Q: The target is a histidine phosphatase family protein from Colwelliaceae, and the binder is a 92-residue minibinder.

Target: MKKFSLMIAGILLTQPCLASDNFTLYLVRHAEKQADSKNPPLTQCGEERAKQLAMLLSTANIKSVYSTNYQRTMSTAAPLSSRQNIAIKNYDPKQLEQFSLHLKDHKENALIVGHSNTTPQLTQLLSNQKVDDLTEKEYQMLYQVQFIEGRSQLTLLNQPLSCL

Starting design: MNEEEIREMLGENADDVKREFEKHLALLREANRYGGDIESIMIALRRVFAEEYGLSADQIKAVLRLRFDQVRERGELPPAINELYEDMVKYS

Here is the predicted structure of the unmutated complex.
Amino acid sequence: MKKFSLMIAGILLTQPCLASDNFTLYLVRHAEKQADSKNPPLTQCGEERAKQLAMLLSTANIKSVYSTNYQRTMSTAAPLSSRQNIAIKNYDPKQLEQFSLHLKDHKENALIVGHSNTTPQLTQLLSNQKVDDLTEKEYQMLYQVQFIEGRSQLTLLNQPLSCL
Amino acid sequence: MNEEEIREMLGENADDVKREFEKHLALLREANRYGGDIESIMIALRRVFAEEYGLSADQIKAVLRLRFDQVRERGELPPAINELYEDMVKYS
Repeated sequence: MKKFSLMIAGILLTQPCLASDNFTLYLVRHAEKQADSKNPPLTQCGEERAKQLAMLLSTANIKSVYSTNYQRTMSTAAPLSSRQNIAIKNYDPKQLEQFSLHLKDHKENALIVGHSNTTPQLTQLLSNQKVDDLTEKEYQMLYQVQFIEGRSQLTLLNQPLSCL
Repeated sequence: MNEEEIREMLGENADDVKREFEKHLALLREANRYGGDIESIMIALRRVFAEEYGLSADQIKAVLRLRFDQVRERGELPPAINELYEDMVKYS
């Protein structure tokens, strides 16, 4: 009986690495707000924080800017939006699960501005890590969520400005 | 925070704080019927909690979230007052 050598030509299917699928999300609470009102503007220090946030992210290749529809959140996003010529897109703070899926599917570097409760909650939805709510006096936290090859990594940063 | 956690936080003030909320909720409903200034009534309630009861901003938020959510869950919170609660308290 003759041995049949079956030569199987292996087809190596390579899929291209899509580096554009890597992206970073930057999440903040709105900056310092003025006293108790329905829709307070930022304080003077809050306006300075918003300007410094735009400078901090100036080299982060931001493609999208998101905010809830309040004066304090829109004003926090405004310096980056104006400097980079990126329109602010509103999102509904009542639909964070849906918004987190949008951000993960859109896959763009973004700034997201929210509130003392919704910003930690959205960060938790994005990172699958427990994130505590902010107290009413905390305005300095910056949440960085990096997506690299479908995996997320959360980094907690502090914005350097301290308001007196 | 739930009812028991709020009561523990407030201690001896718990019933008086609840009564103060109920008084201001009645004022909010009355003003809302006229298209009146419900924002000023909310500011006044928060001021009473801070100045008369010594509540911190976080304590006031926790109390108002519990009480407004209870009224809303019973179907008893007018839409304009619910919008005010969301704007001033829930999304801080």

How does the binder sit?

A: Its fifth helix lies against target Lys38 and Tyr70. In the loop that ends the binder, Tyr91 nestles among target Tyr70, Pro93, His115 and Thr118, while Ser92 hydrogen-bonds to target Ser116 and Glu136. The third helix meets target Asp36 and Lys38, and the fourth reaches target Glu136. All structures and binding effects here are computed, not measured.

Q: What happens with leucine in place of Arg46 and phenylalanine in place of Met88 in the binder?

A: Predicted binding is reduced. Arg46, on the third helix, forms a salt bridge with target Asp36 that leucine cannot replace. Phenylalanine touches target Ser37 and Lys38 as methionine does, but hydrogen bonds from other positions to target Lys38 and Arg72 disappear. The missing bridge is a plausible cause, though neither swap is isolated.

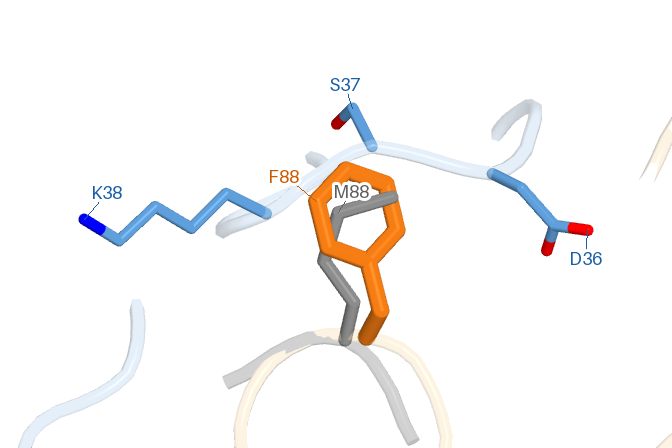
Phenylalanine in place of Met88 near target Asp36, Ser37 and Lys38, with the old side chain gray, the new one orange and target residues blue. The close-ups each come from a single predicted structure, whose polar contacts are dashed; the discussion ignores those that don't recur across predictions.

Q: And aspartate in place of Asn32?

A: Predicted binding is essentially unchanged. Neither side chain at this second-helix position keeps contact with the target. The starting design remains the template, the best so far, on which each variant is built.

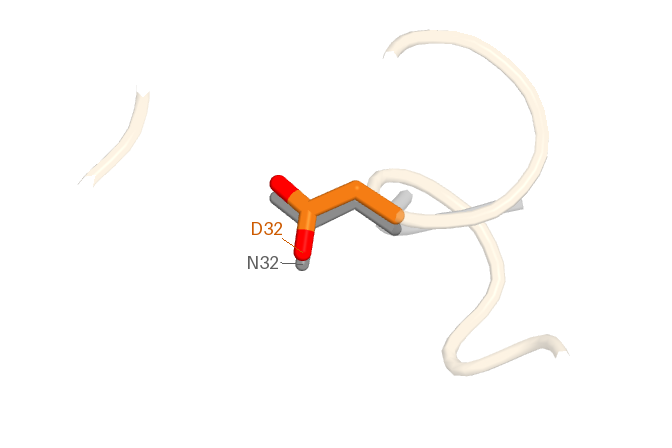
Aspartate in place of Asn32, with no target residue near enough to show.

Q: What about serine in place of Tyr91?

A: The variant ranks far lower and has no reliable placement on the target. Serine could in principle keep the backbone hydrogen bonds to target Arg72 and His115, so the likelier loss is the aromatic ring's broad contact with target Tyr70, Pro93, His115 and Thr118.

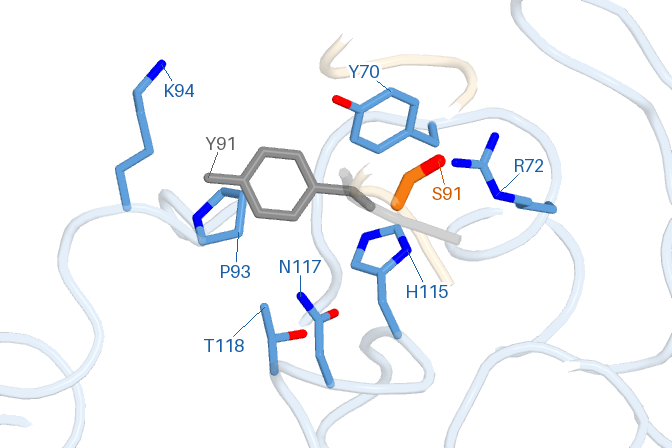
Serine in place of Tyr91, overlaid on the template's pose near target Tyr70, Pro93, His115 and Thr118.

Q: How does tyrosine in place of Leu84 fare?

A: Predicted affinity increases, and this becomes the template. Both residues rest against target Lys38 from the fifth helix, but a flat ring may support lysine's long hydrocarbon stem better. Binder Glu83 also gains packing and a salt bridge with that lysine, while binder Asp87 trades a hydrogen bond to target Tyr70 for one to the backbone of target Asn39.

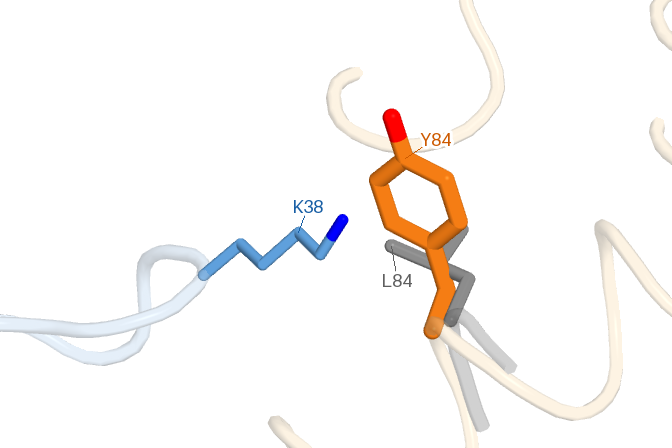
Tyrosine in place of Leu84 beside target Lys38.

Q: What of leucine in place of Met88 together with leucine in place of Ser92?

A: Predicted binding is sharply reduced, and the binder's position becomes uncertain. In the template, Met88 lies against target Ser37 and Lys38, and Ser92 hydrogen-bonds to target Ser116 and Glu136. Leucine lacks serine's hydroxyl and may crowd that polar site, though either swap could be responsible.

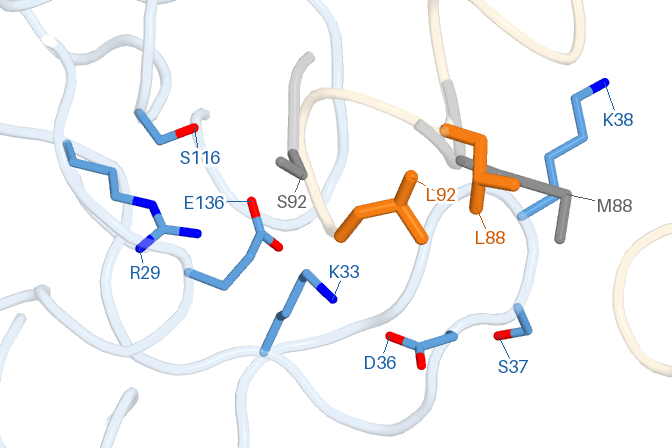
Leucine in place of both Met88 and Ser92, overlaid on the template's pose near target Ser37, Lys38, Ser116 and Glu136.

Q: And tryptophan in place of Met88 with threonine in place of Tyr91?

A: This pair ranks far lower, with no dependable binding arrangement. Threonine removes the ring, as serine does, and tryptophan may be too bulky beside target Ser37 and Lys38. Their effects cannot be separated.

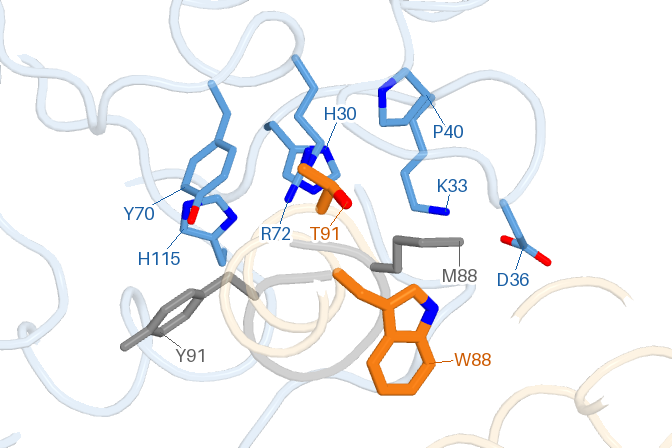
Tryptophan in place of Met88 and threonine in place of Tyr91, overlaid on the template's pose near target Asp36, Tyr70 and His115.

Q: How about leucine in place of Ile43 and tyrosine in place of Ser92?

A: Predicted affinity decreases steeply, and no clear docking emerges. Ile43, on the third helix, only grazes target Asp36 in this template. Suspicion therefore falls more on putting a large ring where serine bonds to target Ser116 and Glu136, but the pair cannot prove it.

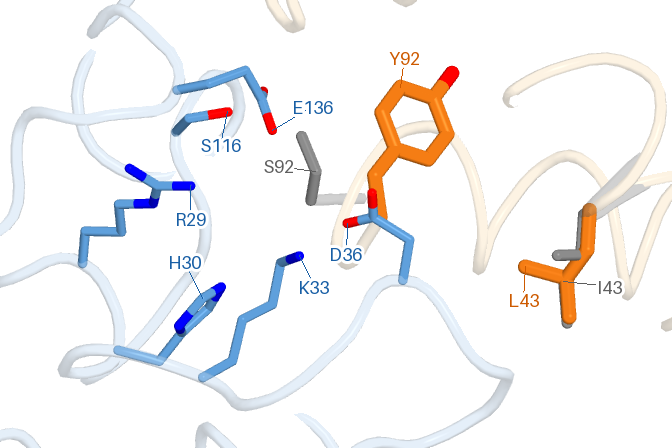
Leucine in place of Ile43 and tyrosine in place of Ser92, overlaid on the template's pose near target Asp36, Ser116 and Glu136.

Q: What does tryptophan in place of Glu83 do?

A: It is predicted to destabilize the complex greatly, leaving the binder's placement unresolved. Tryptophan cannot reproduce glutamate's salt bridge to target Lys38. The starting design docks without that bridge, however, so the added bulk may matter too.

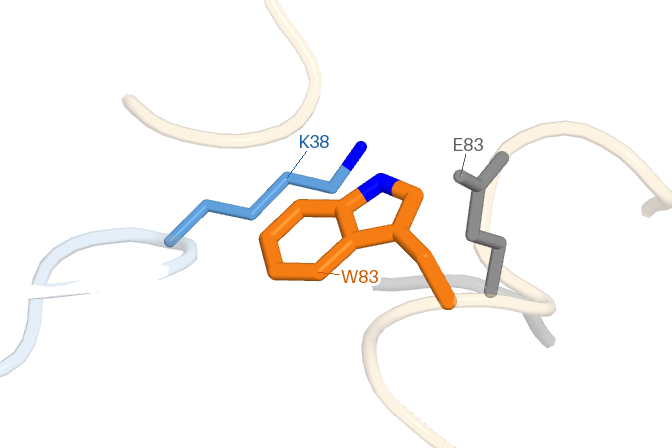
Tryptophan in place of Glu83, overlaid on the template's pose beside target Lys38.

Q: And leucine in place of Lys90?

A: Predicted binding is improved, and the swap joins Tyr84 in the template. This fifth-helix position hydrogen-bonds to target Asn117 through its backbone either way. Binder Asp87 shifts, gaining a salt bridge to target Lys38 and a hydrogen bond to target Tyr70 while losing its contacts with target Asn39 and its bridge to target Arg72. Removing a positive charge may help near a target surface carrying several of its own.

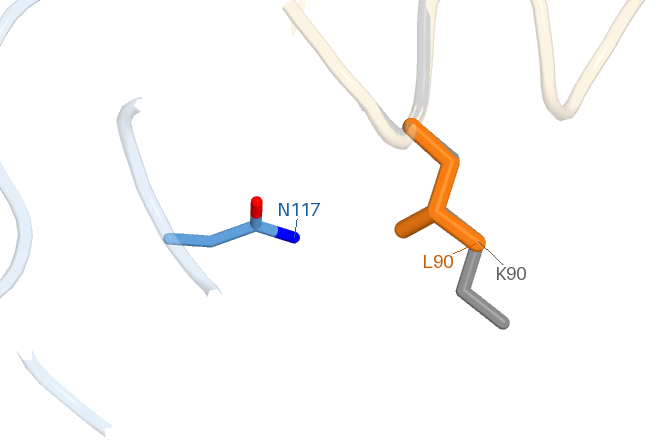
Leucine in place of Lys90 beside target Asn117.

Q: What follows from histidine in place of Ile43?

A: The variant ranks lower. Histidine still touches target Asp36 and adds a hydrogen bond to its backbone, but binder Glu39 loses its bond to the backbone of target Lys38. The new bond apparently does not repay the disturbance.

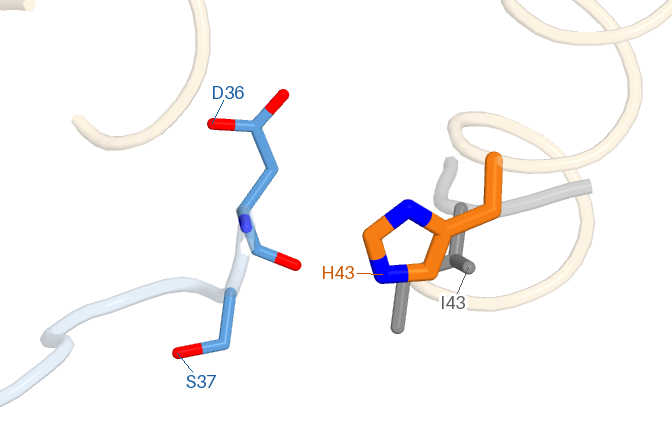
Histidine in place of Ile43 near target Asp36 and Ser37.

Q: What about glutamine in place of Tyr84?

A: Predicted binding is greatly reduced, with no trustworthy fit to the target. Leucine and tyrosine both offer target Lys38 a sizeable nonpolar surface, which flexible, polar glutamine probably cannot match.

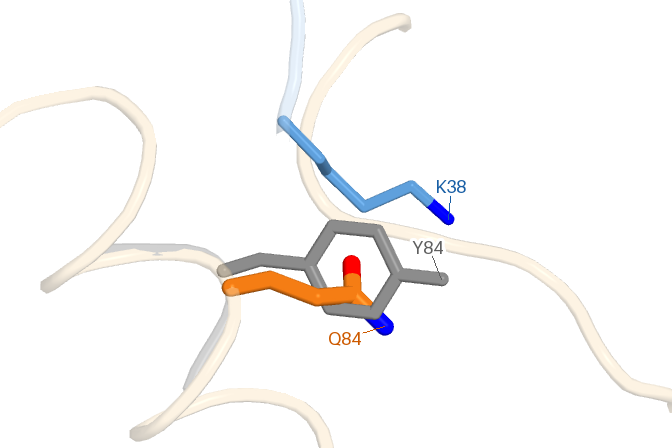
Glutamine in place of Tyr84 beside target Lys38.

Q: And serine in place of Asp87?

A: It ranks about the same, so the template keeps aspartate. Serine gives up the salt bridge to target Lys38 and the hydrogen bond to target Tyr70, yet still touches both, keeps the backbone bond to target Arg72 and adds a bond to the lysine's backbone. The charge here seems dispensable.

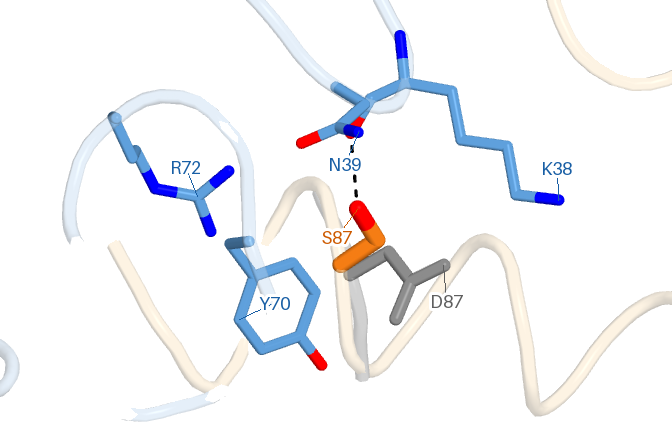
Serine in place of Asp87 among target Lys38, Asn39, Tyr70 and Arg72.

Q: How do isoleucine in place of Glu30 and aspartate in place of Asn32 fare together?

A: They are predicted to stabilize the complex, and both enter the template. Neither second-helix position holds a target contact before or after. Elsewhere, binder Glu39 gains packing against target Lys38, and binder Asp87 returns to target Asn39, dropping its bridge to target Lys38 and its bond to target Tyr70. These shifts do not clearly explain the gain. Aspartate alone is neutral on the starting design, but isoleucine never appears alone, so the credit stays with the pair.

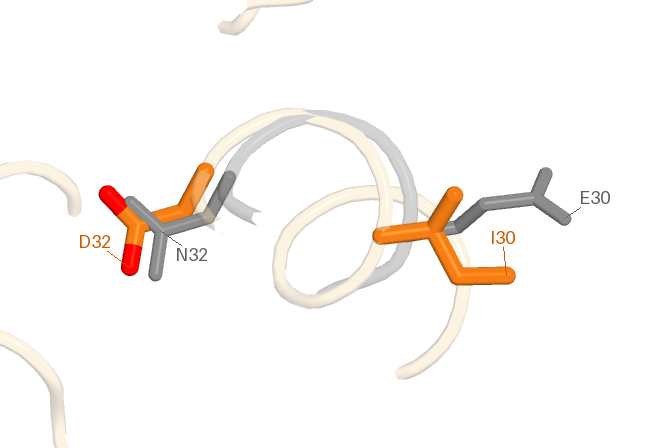
Isoleucine in place of Glu30 and aspartate in place of Asn32, with no target residue near enough to show.

Q: What about aspartate in place of Tyr84 with threonine in place of Tyr91?

A: Predicted affinity decreases sharply, and the binder cannot be placed with confidence. Short polar groups replace the ring against target Lys38 and the ring against target Tyr70 and Pro93. The single swaps at these positions suggest both losses could contribute.

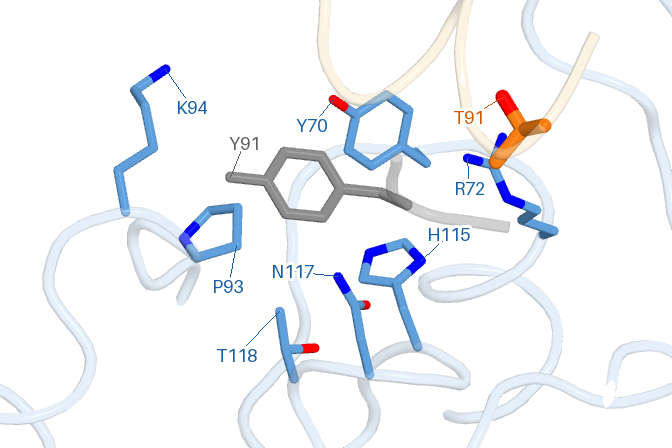
Threonine in place of Tyr91, overlaid on the template's pose near target Tyr70, Pro93, His115 and Thr118.

Q: And leucine in place of Asp87 with asparagine in place of Leu90?

A: The variant ranks far lower. Leu87 still touches target Lys38 and Tyr70 but lacks aspartate's hydrogen bond to target Asn39 and its salt bridge, in this template, to target Arg72. Asn90 retains the backbone bond to target Asn117. Binder Glu83 also lets go of target Lys38, and binder Glu39 of target Ser37. Lost polar contacts or asparagine's poor fit in helices could each play a part.

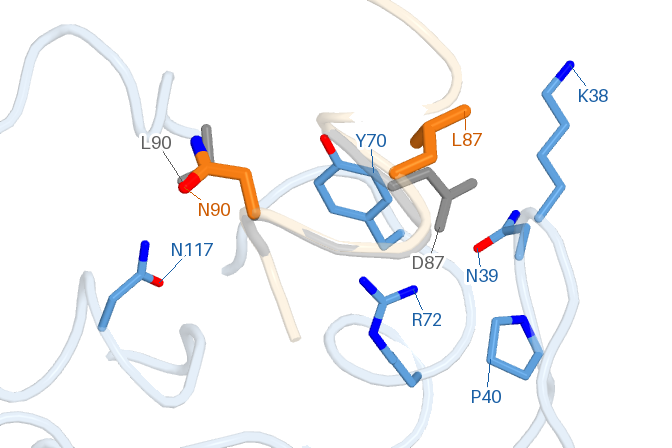
Leucine in place of Asp87 and asparagine in place of Leu90 near target Lys38, Asn39, Tyr70, Arg72 and Asn117.

Q: What does histidine in place of Ser92 do?

A: Predicted binding is strongly reduced, and no convincing docked position remains. This swap isolates the binder's terminal residue, suggesting that the site at target Ser116 and Glu136 suits a small hydroxyl better than a ring, even one able to hydrogen-bond.

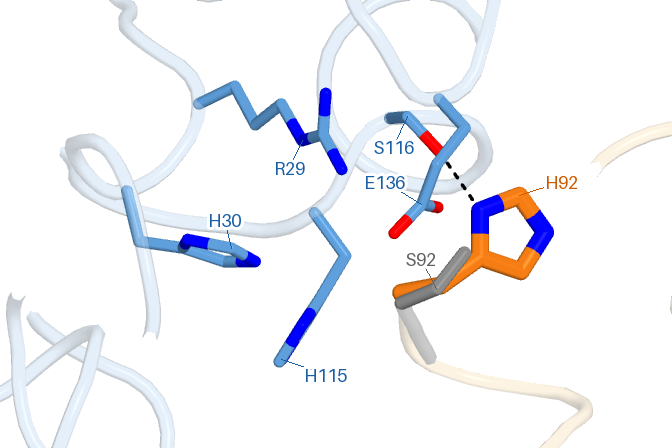
Histidine in place of Ser92, overlaid on the template's pose near target Arg29, His30, Ser116 and Glu136.

Q: How about arginine in place of Leu90?

A: Predicted affinity decreases. The backbone bond to target Asn117 persists and binder Arg65 comes to rest against that residue, while binder Glu39 loses touch with target Ser37. Lysine and arginine both trail leucine, consistent with positive charge being unwelcome near target Lys94.

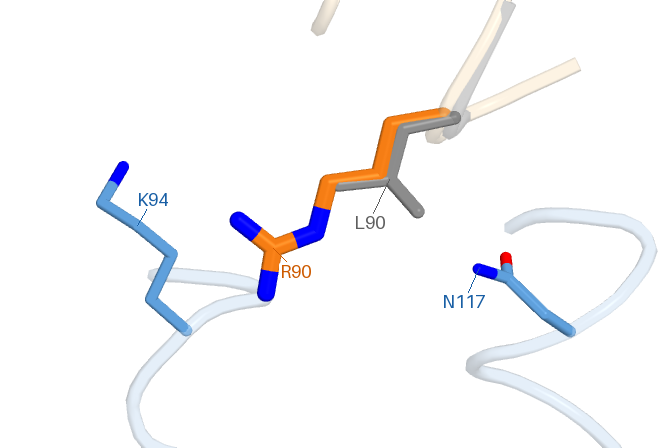
Arginine in place of Leu90 near target Lys94 and Asn117.

Q: Which design ranks highest overall?

A: The template with isoleucine in place of Glu30, aspartate in place of Asn32, tyrosine in place of Leu84 and leucine in place of Lys90. It ranks far higher than the start, and its interface is predicted with confidence.

Final design: MNEEEIREMLGENADDVKREFEKHLALLRIADRYGGDIESIMIALRRVFAEEYGLSADQIKAVLRLRFDQVRERGELPPAINEYYEDMVLYS

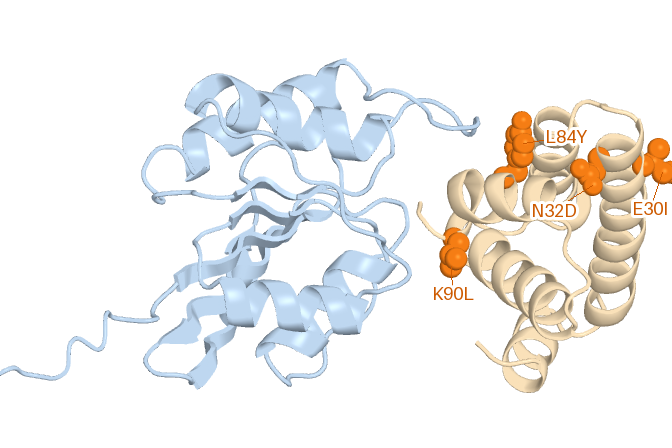
The whole final complex, with the target pale blue, the binder pale orange and side chains that differ from the start as orange spheres.

Q: What does this target want from a binder?

A: The predictions favor a binder ending in aromatic Tyr91, set among target Tyr70, Pro93, His115 and Thr118, and small, polar Ser92, bonded to target Ser116 and Glu136. Around target Lys38 they favor the binder's acidic Glu83, the ring of Tyr84 and a small polar residue at 87, either aspartate or serine. At binder position 90, leucine is preferred to a positive side chain.

The favored design also keeps Met88 against target Ser37 and Lys38, and pairs its Arg46, Lys61, Arg65 and Glu86 with target Asp36, Glu136, Asp133 and Lys94 respectively, though no variant isolates these. In the binder, the predictions weigh against bulky rings at 83 or 92, histidine at 43, and smaller polar replacements for the tyrosines at 84 and 91.